Interviewer: The target is a cytoplasmic protein from Bacillales: MFFSKKQKLRREYDEKLVGLIKGAKQDLDDIQHLEGIADDFELSTIAQKKIAESKYFYLFKEARIRKVLIK

The starting nanobody, numbered sequentially like the target, is: QVQLQESGGGLVQPGGSLRLSCAASGDFSGINLVGWYRQAPGHQRELVAVKFGDVLTDYTESVKGRFTISRDNARKMVYLQMNSLKPEDTAVYYCNAEGLRVSGSSPRIDDYWGQGTQVTVSS

Structure prediction before any mutation:
């Protein structure tokens, strides 16, 4: 085994975090694209955009904390 | 890559106003967090204002109600409107931008800084 158990857990965590970030970014891009072609704003669309931005912001914060911890 | 350039600093009397501008060149669409920091002589650089989309806008306590951060994606600009300026606001002001990148097996924060613009508040 080339990697310690601690290093393996860090890698698995980072891979999961990358997957979550990609998904949240895609969700945000999708709702922003829908907003750009919609004729009217709906409250559900505004709420969906806020949810998507909040998910992405949460993951951004996690990545910033991760940068500090692995420094 | 993103390069940041501040402008709009200068000398102003107490109670006056200034608007700082931060022009971005390069891929601004990848920038998530924007902010302003300041550094007075003999002090550490301190956070002044930060903005993340529509979900976060925050300020250090000493500037709340007086300063307003904003972002214009079409013009690739970040602004700091500074009203009711006080002598203690005298500092070099720096624009900061951070973007989240997910190439590879780890998330990465790209961090960019401008060169700074001097703000001096004195009679």
């Amino acid at each position: 085994m080339f990697f310690s158990k601690k290093q393996k857990l860090r890698r698995e965590y980072d891979e999961k975090l990358v997957g979550l970030i990609k998904g949240a970014k895609q969700d945000l891009d999708d709702i922003q694209h829908l907003e750009g072609i919609a004729d009217d704003f709906e409250l559900s669309t505004i709420a969906q955009k806020k949810i998507a931005e909040s998910k992405y912001f949460y993951l951004f914060k996690e990545a910033r904390i991760r940068k500090v911890l692995i420094k | 890559q993103v390069q940041l350039q501040e402008s709009g600093g200068g000398l102003v009397q107490p109670g006056g106003s200034l608007r700082l501008s931060c022009a971005a060149s390069g891929d601004f669409s990848g920038i998530n967090l924007v902010g302003w920091y300041r550094q007075a002589p003999g002090h550490q650089r301190e956070l002044v204002a930060v903005k993340f989309g529509d979900v976060l806008t925050d300020y250090t306590e000493s500037v709340k109600g007086r300063f307003t951060i904003s972002r214009d994606n079409a013009r690739k600009m970040v602004y700091l409107q500074m009203n009711s300026l006080k002598p203690e606001d005298t500092a070099v002001y720096y624009c900061n931008a951070e973007g989240l990148r997910v190439s590879g097996s780890s998330p990465r924060i790209d961090d960019y800084w401008g060169q700074g613009t001097q703000v001096t508040v004195s009679s």

Designer: Every structure and binding effect here is computed, not observed.

Interviewer: The first step is L56F+L100F+D111N, in a binder whose starting contacts are uncertain. How well does it bind?

Designer: Probably about as well as before, so the start stays. Binder F56 meets target F57 and binder F100 meets target I21, K22, F60 and L69, while N111 finds no lasting partner.

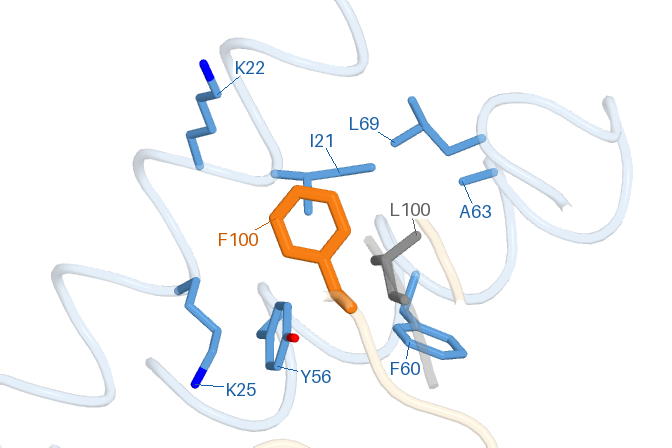
L100F near target I21, K22 and F60, with the old side chain gray, the new orange and target residues blue. Dashes in these pictures mark polar contacts in a single prediction; the text follows the consensus of the predictions, so the two can differ.

Interviewer: Does L56F alone, in CDR2, outperform the start?

Designer: It is predicted to, and becomes the running best. The new ring rests against target F57, plausibly a favorable aromatic pairing. One or both of the earlier companion swaps apparently cancel that benefit.

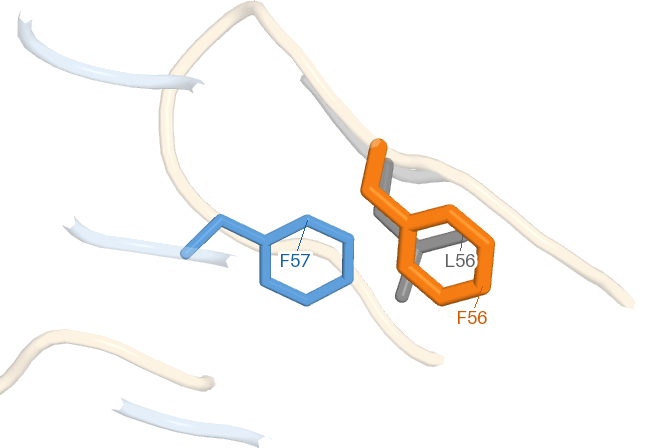
L56F beside target F57.

Interviewer: Binder L33 touches target F60, E98 forms a salt bridge with target R64, and G53 and G104 graze target E53 and V18. How does L33F+G53S+E98D+G104D change affinity?

Designer: It probably lowers it sharply, and no reliable pose remains. The shorter aspartate may not reach R64, but no swap is isolated.

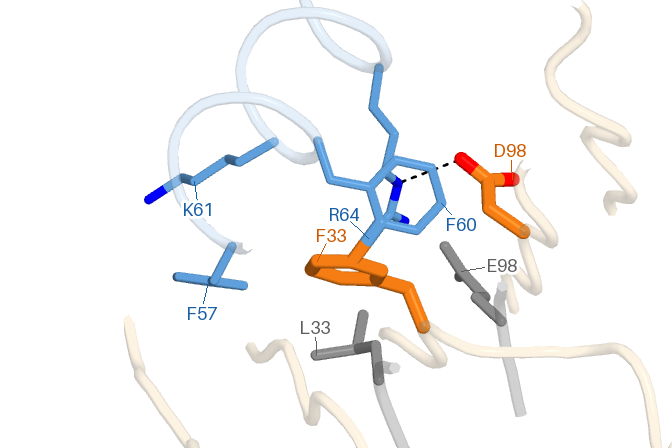
L33F and E98D near target F57, F60 and R64.

Interviewer: L33Y+E98S+L100I revisits two of those positions, plus CDR3's L100, which lies against target I21, Y56 and F60. Does it improve binding?

Designer: No, predicted binding is far worse, with no settled pose. Serine gives up the charge that pairs with R64, and the other swaps may disturb the fit around F60.

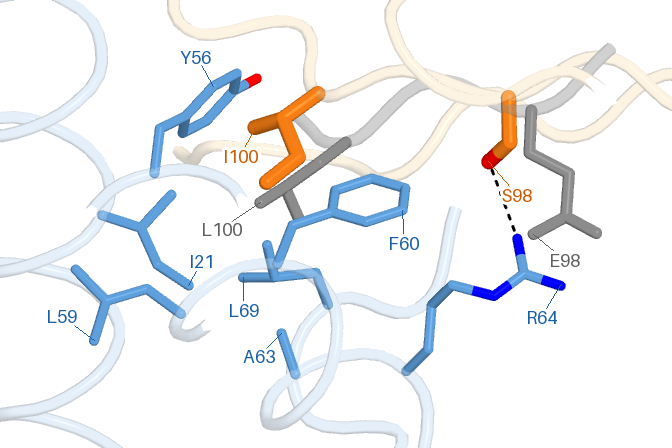
L100I and E98S near target I21, F60 and R64.

Interviewer: Binder S105 only brushes target D14, E15 and V18. What change is expected from S105G?

Designer: None to speak of, so it isn't kept. Glycine still skims D14 and V18, suggesting the hydroxyl contributes little.

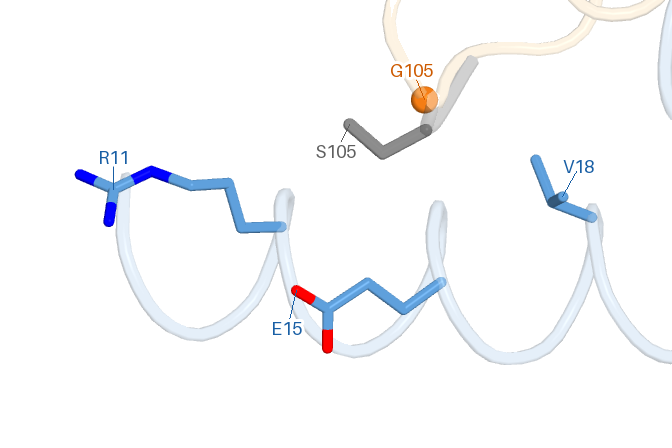
S105G near target E15 and V18.

Interviewer: F52V+E98W+V102I+S105F alters E98 and S105 again, along with F52, touching target Y56, F57 and F60, and V102, touching target V18, I21 and K22. Does it reduce affinity?

Designer: Yes, predicted affinity falls steeply and the pose becomes uncertain. Losing both an aromatic contact and the salt bridge could explain it.

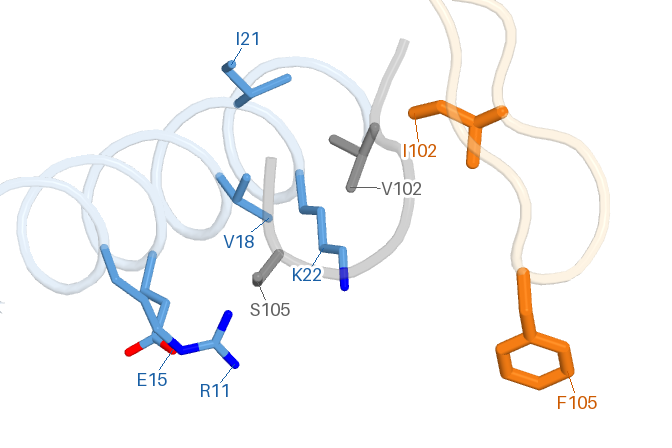
V102I and S105F, overlaid on the earlier pose, near target V18, I21 and K22.

Interviewer: In CDR1, N32 sits against target F60. How well does N32D bind?

Designer: Probably better, making it the running best. D32 hydrogen-bonds to target Y56 and contacts both that ring and F60. Carboxylate is a stronger acceptor than an amide, which may suit the tyrosine hydroxyl. Binder L100 also gains target A63, and S106 gains target D14.

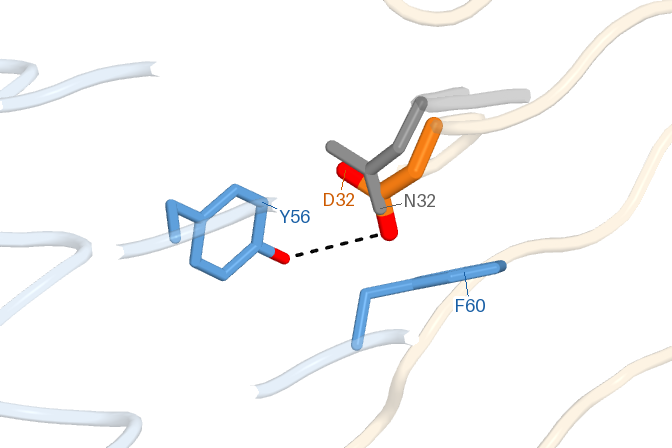
N32D beside target Y56 and F60.

Interviewer: Binder G53 hardly reaches target E53. Does G53L outperform the running best?

Designer: No, it is predicted to underperform. Leucine reaches target Y56, but neighboring binder D54 loses its backbone hydrogen bond to target E53, perhaps a poor trade in this setting.

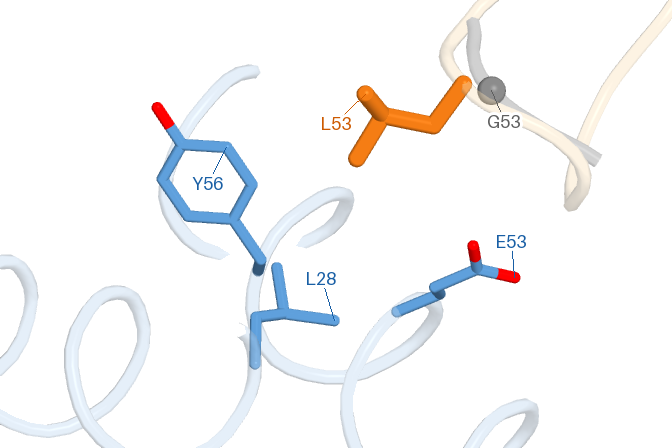
G53L near target E53 and Y56.

Interviewer: G53S+E98R+P107G changes that glycine, the partner of target R64, and a CDR3 proline touching target D14, L17, I21 and A63. What happens to affinity?

Designer: It probably drops a long way, with no dependable pose. Arginine could repel R64, while glycine removes the proline's contact surface and may loosen the loop.

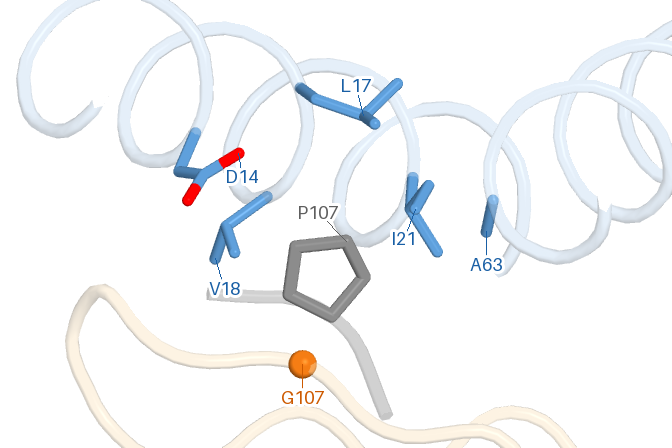
P107G, overlaid on the earlier pose, near target D14, L17, I21 and A63.

Interviewer: In L33R+G53S+V55G+L100G, the newly varied V55 touches target E53 and F57, while L33 and L100 both meet target F60. Does binding improve?

Designer: No, the prediction is much worse, and the binder can't be placed reliably. Three hydrophobic side chains go at once, which likely leaves the target's aromatic patch poorly covered.

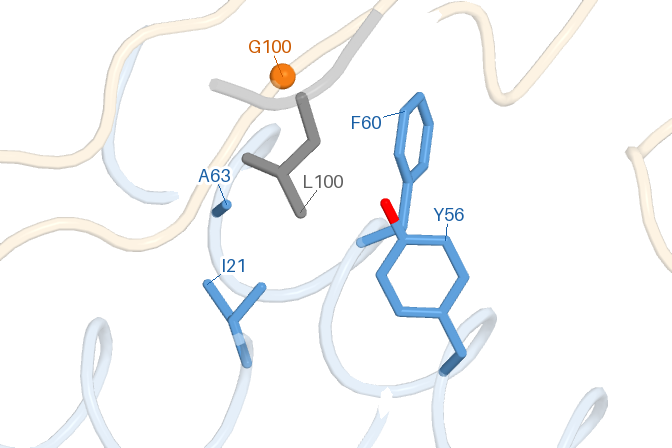
L100G, overlaid on the earlier pose, near target I21, Y56, F60 and A63.

Interviewer: Binder G99 has no stable contact, P107 lies by target L17 and A63, and D111 grazes target K67. What is expected of G99I+P107F+D111Y?

Designer: An increase in predicted affinity, and all three carry forward. F107 spans target L17, V18, A63, R66 and K67, with a backbone hydrogen bond to K67. I99 still has no partner, and Y111 just brushes target R64. Binder G104 gains a backbone hydrogen bond to target K22, though S106 and I109 lose contacts. The broad ring is a plausible contributor, but isn't tested alone.

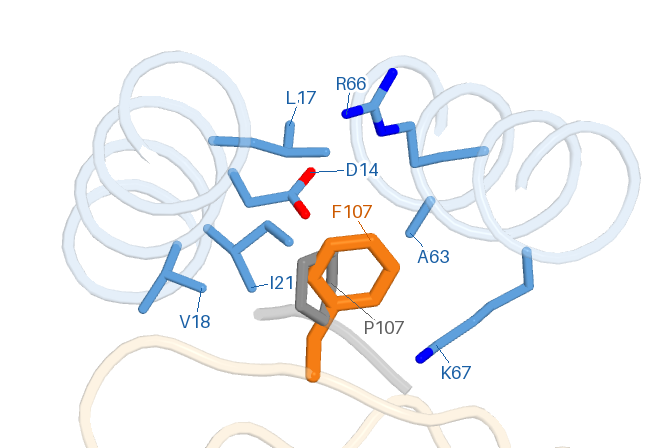
P107F near target L17, V18, A63, R66 and K67.

Interviewer: G53L+S105L+F107P+Y111D reverses two of those swaps and enlarges two residues with only light contacts. Does it reduce affinity?

Designer: Yes, modelled affinity decreases. P107 recovers its old contacts but lacks those with target R66 and K67. L53 meets target E53 and Y56, L105 stays peripheral, and D111 is unengaged. Binder I109 regains target F60, but the backbone hydrogen bonds at binder 54, 104 and 107 vanish, which may account for the decline.

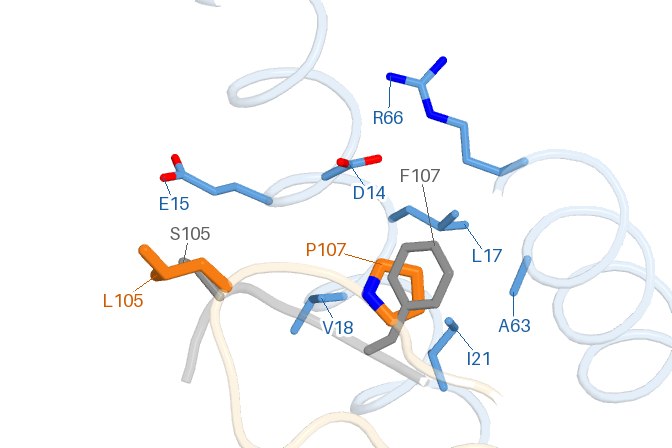
F107P and S105L near target D14, E15, L17 and A63.

Interviewer: Binder R108 just skims target K67. How well does R108H bind?

Designer: Probably about the same, so arginine stays. Histidine is equally marginal. Binder D54 loses a salt bridge to target K49, at no evident cost.

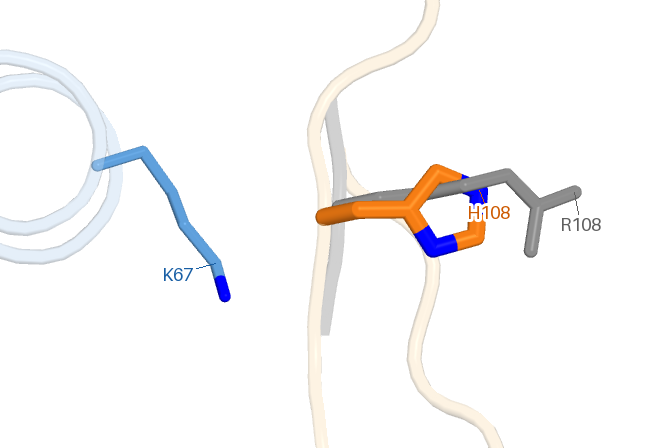
R108H beside target K67.

Interviewer: Binder F107 covers the patch around target A63, I109 touches target R64, and G53 and S105 make glancing contacts. Does G53L+S105G+F107W+I109F outperform the running best?

Designer: It is predicted to, and all four are kept. W107 retains the phenylalanine's contacts, adds target D14 and hydrogen-bonds to the backbone of A63, as an indole NH can. F109 covers target F60, A63 and R64. L53 meets target E53 and Y56, and G105 stays peripheral. The aromatics may outweigh the lost backbone hydrogen bonds at binder 54 and 104. G53L was unfavorable alone, so it may just be carried along.

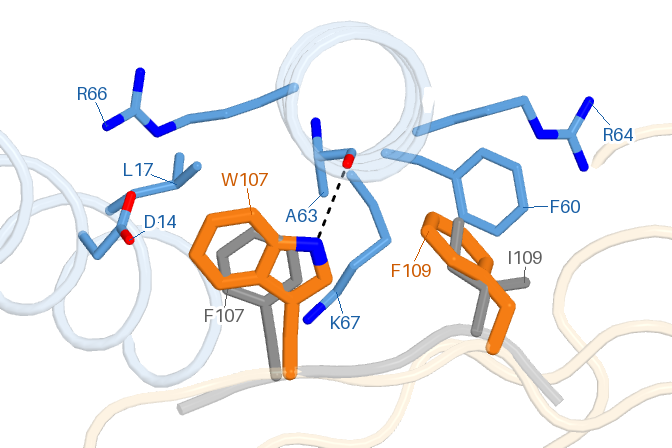
F107W and I109F near target D14, F60, A63, R64 and K67.

Interviewer: Binder D32 now also forms a salt bridge with target K25, and L100 a backbone hydrogen bond to it. L33 touches target F60, and S106 grazes target V18 and K67. How does D32N+L33I+L100S+S106A change affinity?

Designer: It probably lowers it greatly, leaving the pose unresolved. Asparagine forfeits the charge pair, and serine is likely too small and polar for the leucine's site.

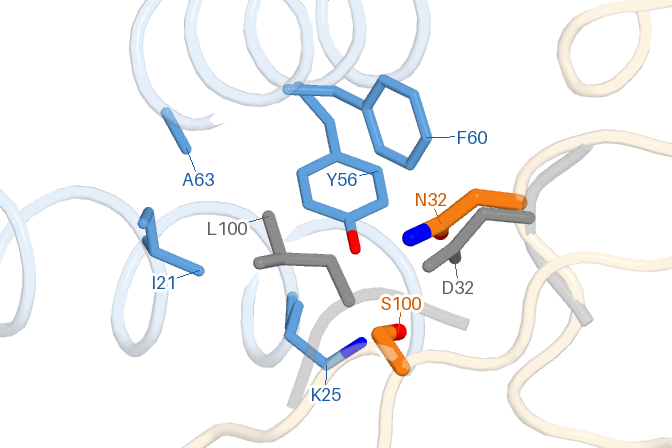
L100S and D32N, overlaid on the earlier pose, near target K25, Y56 and F60.

Interviewer: That leucine nestles among target I21, Y56, F60 and A63. Does L100W alone improve binding?

Designer: No, computed binding is far worse, without a trustworthy pose. Tryptophan is probably too bulky there. Smaller and beta-branched replacements also fare poorly, though only in combinations, so shape seems to matter.

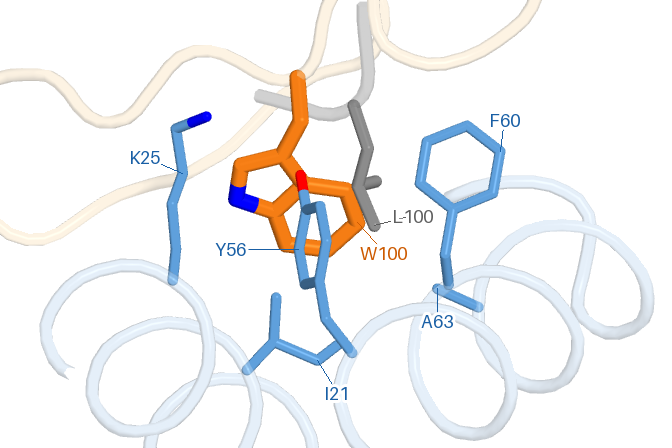
L100W among target I21, Y56, F60 and A63.

Interviewer: F52V+L100I+W107H alters the same site, the ring against target Y56, F57 and F60, and the indole bonded to target A63. What is the expected change?

Designer: A large decrease, with no convincing pose. Two aromatic side chains shrink and the leucine's branch moves, so several contacts may suffer together.

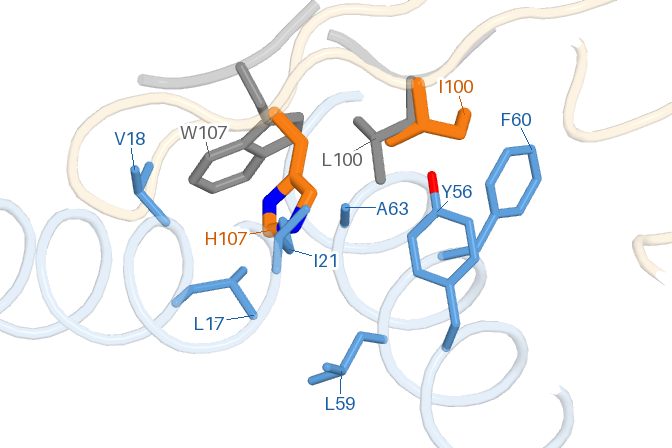
W107H and L100I, overlaid on the earlier pose, near target L17, I21, F60 and A63.

Interviewer: Binder Y111 only brushes target R64. Does Y111D reduce affinity?

Designer: No, predicted affinity holds steady, and tyrosine stays. Aspartate makes no lasting contact, suggesting this position matters little.

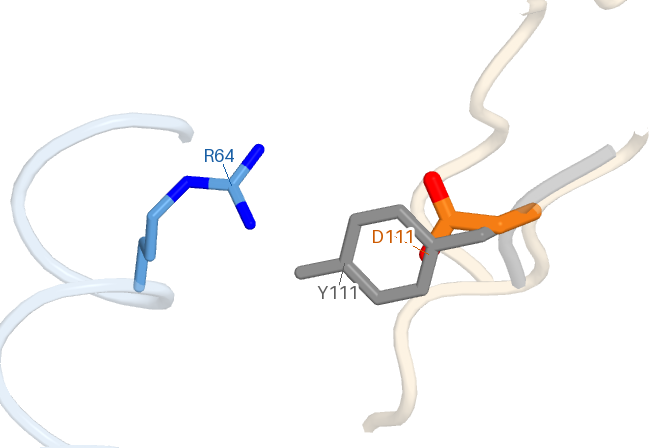
Y111D near target R64.

Interviewer: Which design is best overall?

Designer: The one carrying N32D+G53L+L56F+G99I+S105G+P107W+I109F+D111Y, predicted to bind far better than the start and with a confident interface: QVQLQESGGGLVQPGGSLRLSCAASGDFSGIDLVGWYRQAPGHQRELVAVKFLDVFTDYTESVKGRFTISRDNARKMVYLQMNSLKPEDTAVYYCNAEILRVSGGSWRFDYYWGQGTQVTVSS

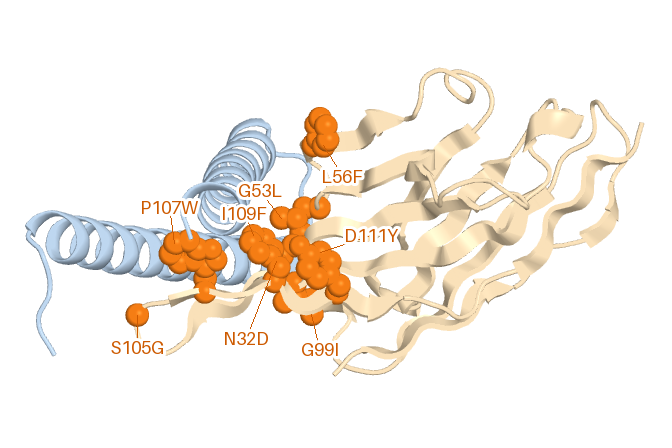
The final complex, with target pale blue, binder pale orange and side chains that differ from the start as orange spheres.

Interviewer: What does this target want from a binder?

Designer: The predictions favor hydrophobic coverage of its helical face, especially target Y56, F57 and F60. Binder L33, F52, V55, F56, L100 and F109 supply that, while V102 covers target V18 and I21. A large aromatic at binder 107 suits the patch around target L17, A63 and K67. Acids at binder 32 and 98 pair with target K25 and R64. Single swaps support D32, F56 and L100 most directly, whereas binder 105, 108 and 111 tolerate the single changes tried.

The predictions disfavor tryptophan at binder 100 and, on its own, leucine at 53. They also argue against replacing L33 or E98, or shrinking F52, L100 or W107, though that evidence comes from combined swaps.